A phenylalanine on a loop, close to a tryptophan and an arginine, marks this site on a DUF541 domain-containing protein from Hymenobacter. Beside the loop lie strands bearing an isoleucine and a glutamate, and a helix with both hydrophobic and polar side chains.

Target sequence: MKKLLLLGGCLWALAAQPARAQSHPDVVVLKVLESQLATRIVIARNWGFPEELNVTAGLTGNEATVAQESAKKIQQVLTKLYEQGYAIKSTFGGSAGSPSTLVLVKE

Starting nanobody (VHH): QVQLQESGGGLVQAGGSLRLSCAASGNTFSTSSMGWYRQAPGKEREFVAAISSSGRTKYADSVKGRFTISRDNAKNTVYLQMNSLKPEDTAVYYCASGLYLYWGQGTQVTVSS

Computed backbone of the complex, before any changes:
């Protein structure tokens, strides 16, 4: 005897799902890996490809040169993300050799 | 530093095709991913397609099979071939450089039914 009765509520629950509720918030993760003569900046989104910016000392540069240029790049990246509506939600750093991480959200 | 200029938009009937171009100025085009986004009136800007520096591609589900992104690193140009256009593809289309830090001014695509 097949007793399928009846879960009539299941059908209504399926029909009641809001179509737009699943698309936000938008999150960007910025990772900064610093070494003595180089800085790597990685930006990840939930769509598209992760991207990298690299700052290196070059032949005549030094740690101060890398620090100045990486700070300028990070400032430019953050400024553009703020212009697009993102704000920093959380930051955390790793141990030596681990990247520093910034999490930005657009609500 | 990086400037992006879109072209190729216009009015087209449903089922038609358009090819958008985005010329980039700047010294890192060949190492950056490029992408196309669109914004319809009253809606948020949404992802359409992306191409990595090595040529890998991603597409939004709504355009898969109809749109093709490509790049020509010698010309610092990225393209979006849009086929089988629908009225819901009507939007301003924006080119974006990798990191999504630089955007073009946009080009209007209007698909009439």
């Amino acid at each position: 005897m097949k007793k399928l009765l009846l879960l009539g509520g299941c059908l209504w629950a399926l029909a009641a799902q809001p179509a737009r509720a699943q698309s936000h918030p938008d999150v960007v993760v910025l990772k900064v890996l610093e070494s003595q003569l180089a800085t790597r900046i990685v930006i990840a989104r939930n769509w598209g490809f992760p991207e990298e910016l690299n700052v290196t000392a070059g032949l005549t540069g030094n740690e101060a040169t890398v620090a100045q240029e990486s700070a300028k790049k990070i400032q430019q990246v953050l400024t553009k993300l703020y212009e697009q509506g993102y704000a920093i939600k959380s930051t955390f750093g790793g141990s030596a050799g681990s990247p520093s991480t910034l999490v930005l959200v657009k609500e | 530093q990086v400037q992006l200029q879109e072209s190729g938009g216009g009015l087209v009937q449903a089922g038609g095709s358009l090819r958008l171009s985005c010329a980039a100025s700047g010294n890192t085009f060949s190492t950056s991913s490029m992408g196309w986004y669109r914004q319809a009136p009253g809606k948020e800007r949404e992802f359409v397609a992306a191409i990595s520096s090595s040529g890998r591609t991603k597409y939004a589900d709504s355009v898969k099979g109809r749109f093709t992104i490509s790049r020509d690193n010698a010309k610092n140009t990225v393209y979006l071939q849009m086929n089988s256009l629908k009225p819901e593809d009507t939007a301003v289309y924006y080119c974006a450089s990798g990191l999504y830090l630089y955007w073009g001014q946009g080009t209007q695509v209007t698909v009439s039914s």

Residues are numbered sequentially along each chain, not by an antibody scheme, and all mutations were in the binder. However plausible, the structures and binding effects described here were computed rather than measured.

## Variant 1: CDR2 and CDR3 aromatics

T57->Y/Y100->F left predicted binding about the same. Neither the start nor this variant had a reliable placement on the target, so adding a ring in CDR2 and removing a hydroxyl in CDR3 could not be interpreted through contacts. The start was retained.

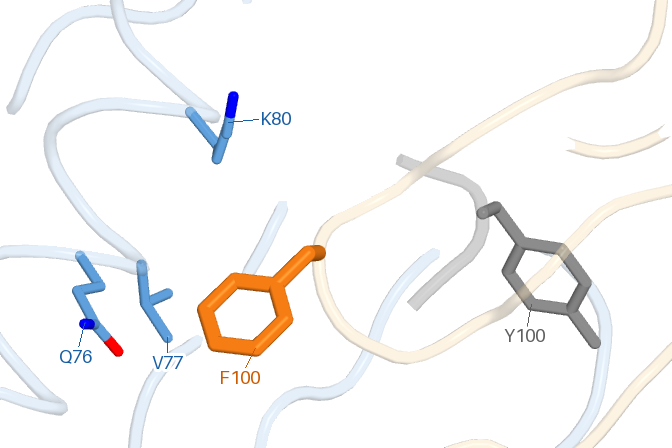
Y100->F near target Q76, V77 and K80, with the old binder laid onto the new pose (old side chain gray, new orange, target residues blue). These views use one predicted model apiece and draw its polar contacts as dashes; a bond that most other predictions lack is treated as absent in the text.

## Variant 2: CDR1 proline

With S33->P, the nanobody was less likely to bind, by the model. Proline removed a hydroxyl and constrained the backbone, but neither design docked convincingly, leaving the cause open.

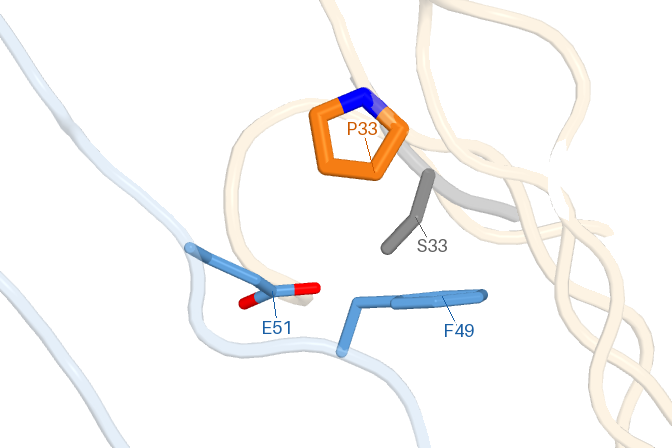
S33->P beside target F49 and E51.

## Variant 3: positions 51 and 99

I51->P/L99->F was predicted to bind worse than the start. No dependable contacts explained this. Proline may have disturbed the strand entering CDR2, although its effect was inseparable from that of the new CDR3 ring.

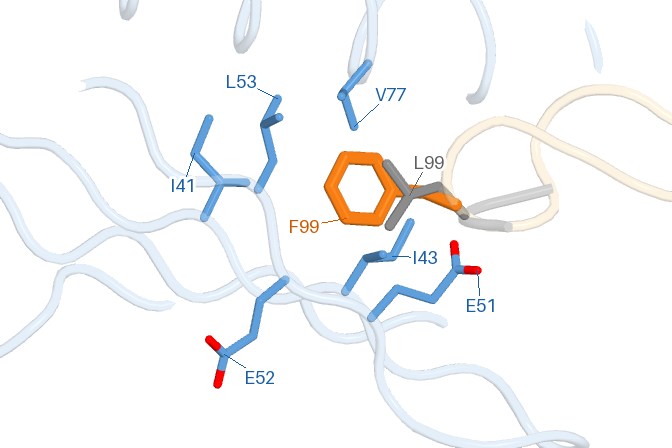
L99->F among target I41, I43, E51, L53 and V77.

## Variant 4: CDR3 tryptophan

L99->W made no appreciable difference to predicted binding. A larger hydrophobic side chain here still left the binder's placement uncertain.

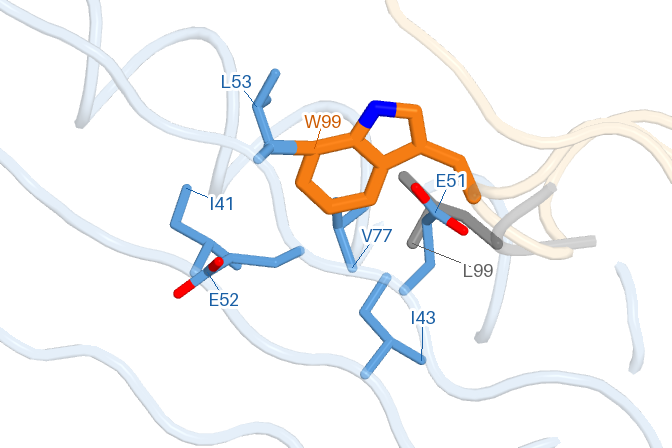
L99->W among target I41, I43, E51, L53 and V77.

## Variant 5: position 98

G98->L made binding less likely than for the start, by the model. Leucine added bulk and reduced backbone freedom in CDR3. Either could have mattered, but there was no trustworthy pose to examine.

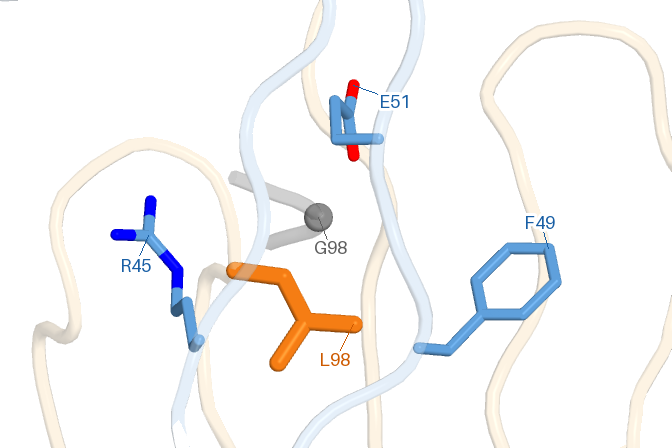
G98->L near target R45, F49 and E51.

## Variant 6: paired phenylalanines

For S33->F/L101->F, the prediction was worse binding. The rings in CDR1 and CDR3 produced no settled interface, so the decline had no explanation in contacts.

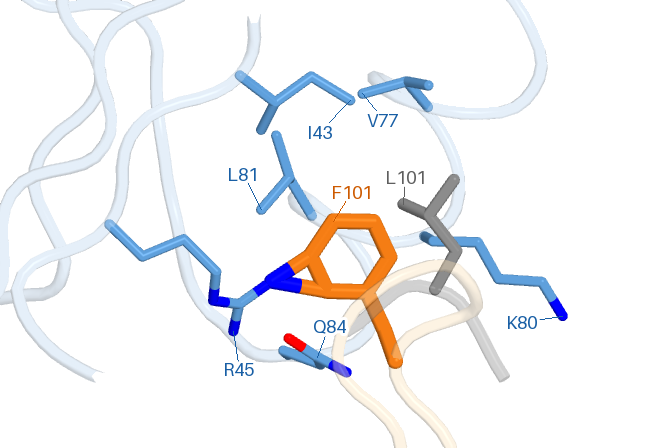
L101->F with target I43, R45, V77, K80, L81 and Q84.

## Variant 7: positions 58 and 101

K58->Y/L101->R was also predicted to bind worse. The pair removed a positive charge from CDR2 and placed one in CDR3, again without interpretable contacts. The start remained the best design so far.

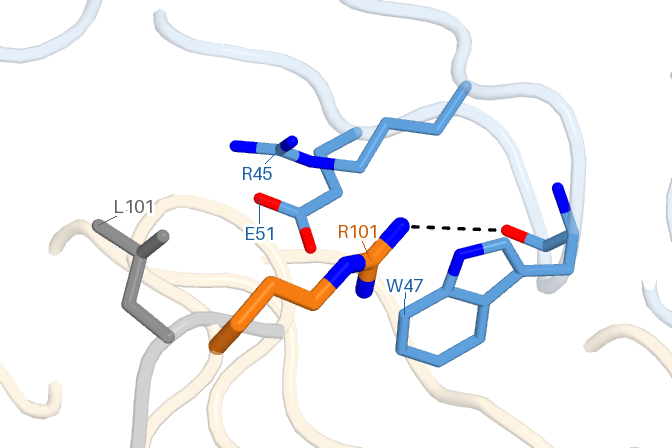
L101->R near target R45, W47 and E51, with the old binder laid onto the new pose.

## Variant 8: polar CDR3 residues

L99->S/Y100->Q was predicted to bind far better than the start and became the best design so far. A defined pose emerged, with binder S99 against the target's strand residues I43 and E51 and making a backbone hydrogen bond to R45. Binder Q100 lay against target R45, formed backbone hydrogen bonds to R45 and Q84, and hydrogen-bonded to the backbone of W47.

The smaller, polar residues probably let CDR3 approach closely enough for its backbone to engage. Neither mutation was tested alone, so the gain belonged to the pair.

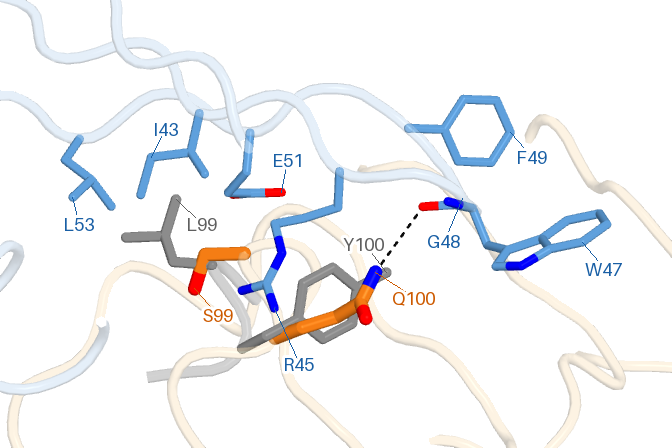
L99->S/Y100->Q with target I43, R45, W47, F49 and E51.

## Variant 9: positions 32 and 33

The modelled interface improved with S32->I/S33->P, and both CDR1 mutations were carried forward. Binder S32 had only grazed target E51, whereas I32 packed against it. P33 gave up the serine's hydrogen bond to E51 but rested on both target F49 and E51.

In CDR3, S97 and the backbones of G98 and S99 gained hydrogen bonds to target E51. Meanwhile, binder Q100 lost its hydrogen bonds to R45 and W47, and L101 lost contact with I43. CDR1 apparently supplied nonpolar packing while CDR3 took over bonding to the glutamate. Since S33->P alone had been unfavorable in the start, its effect may depend on I32 or the altered CDR3.

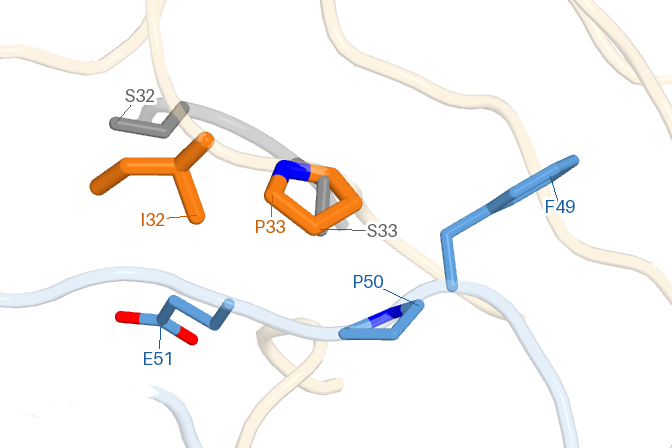
S32->I/S33->P beside target F49, P50 and E51.

## Variant 10: positions 56 and 101

R56->M/L101->D was far less likely to bind, by the model, than the best design so far. Binder R56 in CDR2 had lain against target F49, and L101 in CDR3 against helix residues V77, K80 and L81. The variant had no reliable pose. A carboxylate on that largely nonpolar surface would probably be costly, although losing R56 may have contributed.

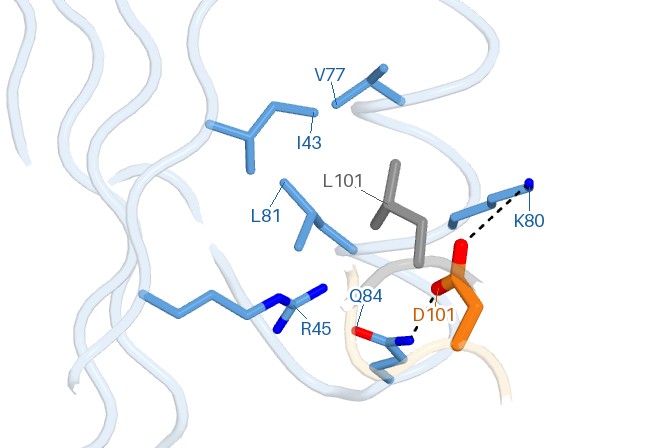
L101->D with target I43, R45, V77, K80, L81 and Q84.

## Variant 11: the end of CDR3

Predicted binding became much worse with L101->N/Y102->K. Binder L101 had covered the target helix, with Y102 against its K80, and without them the placement became uncertain. Asparagine is close to leucine in size, which suggested a need for hydrophobicity, though the lysine also brought a like charge toward target K80.

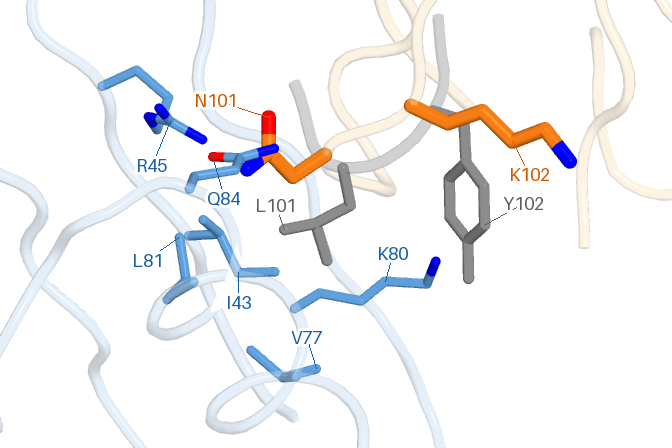
L101->N/Y102->K laid onto the earlier design's pose, near target V77, K80, L81 and Q84.

## Variant 12: positions 32 and 101

I32->V/L101->Y was predicted to bind far worse, leaving variant 9 as the best design so far. The packing of binder I32 on target E51 and of L101 on the helix gave way to an unresolved pose. Valine was only a small trim in CDR1, so a poor fit of the larger tyrosine ring seemed the likelier cause, but this was not isolated.

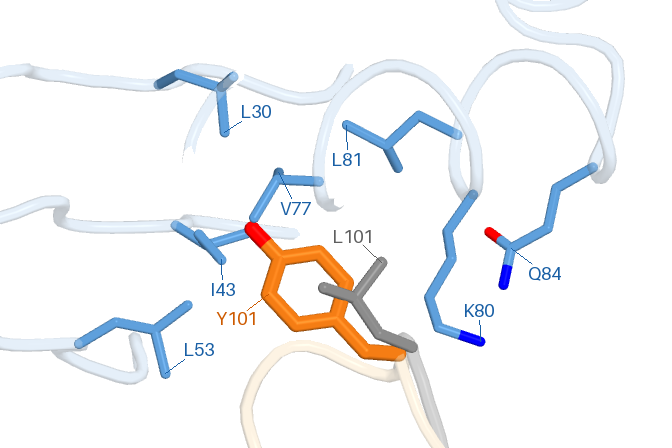
L101->Y laid onto the earlier design's pose, among target L30, I43, L53, V77, K80 and L81.

## Variant 13: positions 56 and 97

With R56->Y/S97->V, the modelled interface neither improved nor deteriorated appreciably, and the pair was not kept. Binder Y56 packed against target F49 as arginine had. V97 replaced a hydrogen bond to target E51 with packing, while binder I32 lost its contact there. The serine's hydrogen bond therefore appeared dispensable.

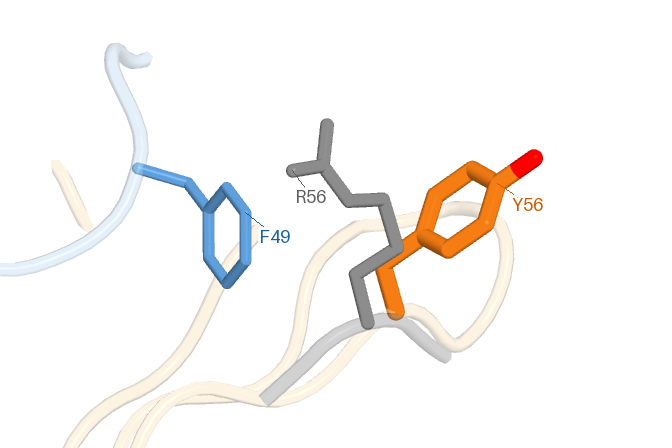
R56->Y beside target F49.

## Variant 14: CDR3 proline

S97->P made the nanobody more likely to bind, by the model, and gave the new best design so far. Proline lost the serine's hydrogen bond to target E51 and only brushed that residue, but binder Q100 regained its backbone hydrogen bond to target R45. The benefit was probably indirect, with proline holding CDR3 in a suitable shape.

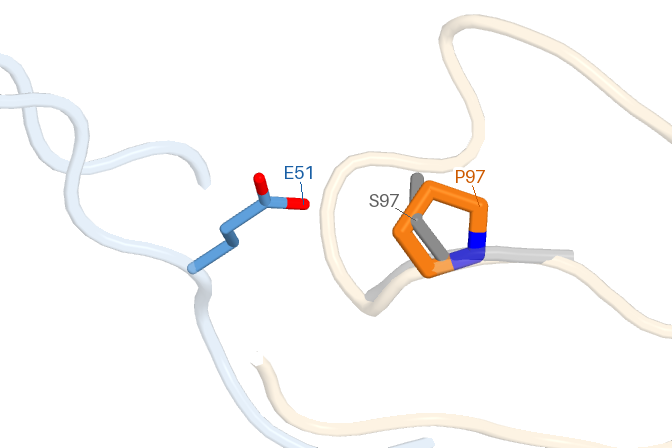
S97->P beside target E51.

## Variant 15: positions 58 and 98

The modelled interface deteriorated sharply with K58->N/G98->Y, and no dependable pose remained. In variant 14, binder K58 had hydrogen-bonded to the backbone of target G48 and packed against F49, while G98 lightly touched R45, F49 and E51. Asparagine may have been too short to reach the loop, and tyrosine too large for the glycine's place.

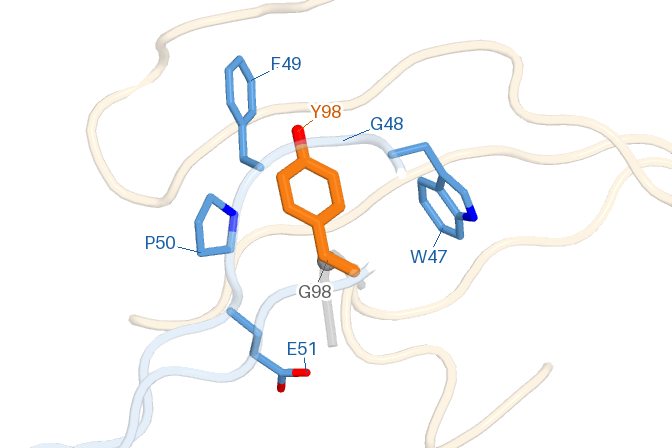
G98->Y near target W47, G48, F49, P50 and E51.

## Variant 16: branched side chains

A50->V/S99->I was much less likely to bind than variant 14, by the model, and could not be placed with confidence. Binder A50 in CDR2 had sat against target F49. S99 had fitted against I43 and E51, hydrogen-bonding to E51 through its side chain and to R45 and E51 through its backbone. Both mutations may have crowded close contacts, and isoleucine also removed the bonding hydroxyl.

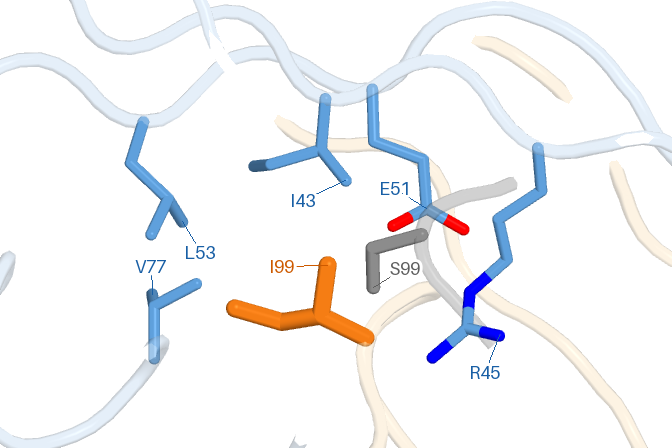
S99->I among target I43, R45, E51, L53 and V77.

## Variant 17: paired aspartates

S52->D/G98->D was predicted to bind far worse than the best design so far. Binder D52 in CDR2 kept the serine's packing against target F49. Where glycine had made only glancing contact, D98 packed against target G48 and hydrogen-bonded to the F49 backbone, but binder Q100 lost its backbone bond to R45. That loss, or negative charge near target E51, may have outweighed the new contacts.

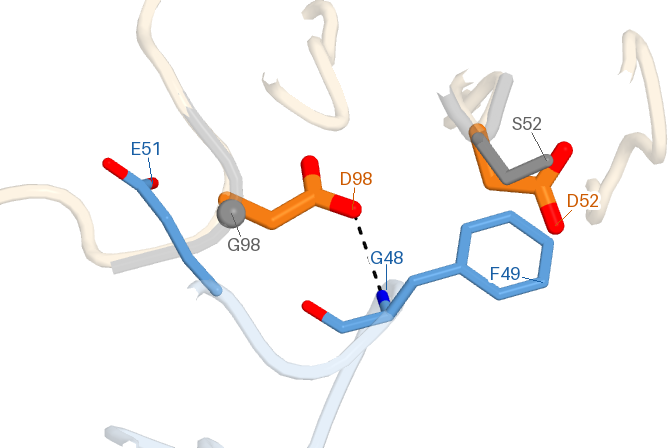
S52->D/G98->D near target G48, F49 and E51.

## The final design and the target's preferences

Variant 14 was the best design overall, carrying S32->I/S33->P/S97->P/L99->S/Y100->Q. It was predicted to bind far better than the start, with moderate confidence in its modelled interface.

Final sequence: QVQLQESGGGLVQAGGSLRLSCAASGNTFSTIPMGWYRQAPGKEREFVAAISSSGRTKYADSVKGRFTISRDNAKNTVYLQMNSLKPEDTAVYYCAPGSQLYWGQGTQVTVSS

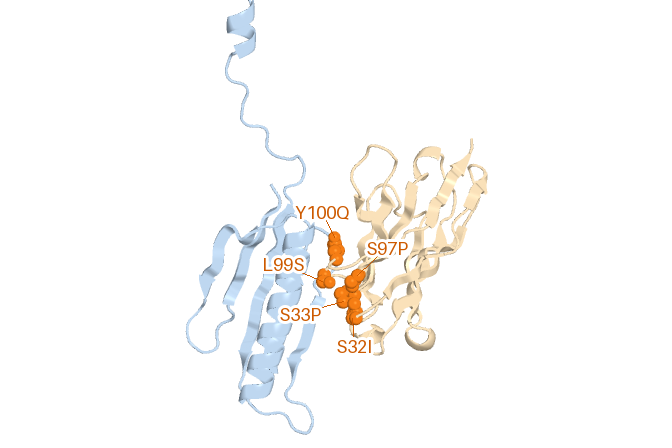
The final complex, with the target pale blue, the binder pale orange and side chains that differ from the start as orange spheres.

The predictions favored a binder that surrounded the target's aromatic loop. Binder P33, A50, S52, R56 and K58 gathered around target F49, with K58 also bonding to the G48 backbone, while framework F47 met target W47 and I32 packed against nearby E51. Position 56 appeared to accept either arginine or tyrosine.

In CDR3, they favored proline at 97, glycine at 98, a small hydroxyl side chain at 99 against target I43 and E51, and glutamine at 100 for hydrogen bonds with R45, W47 and Q84. At 101 they favored aliphatic leucine, which in the final model sat on target I43, V77 and L81. They argued against bulk or charge at 98, larger branched residues at 50 and 99, replacing K58, and polar, charged or aromatic residues at 101, although most of these cautions rested on paired mutations.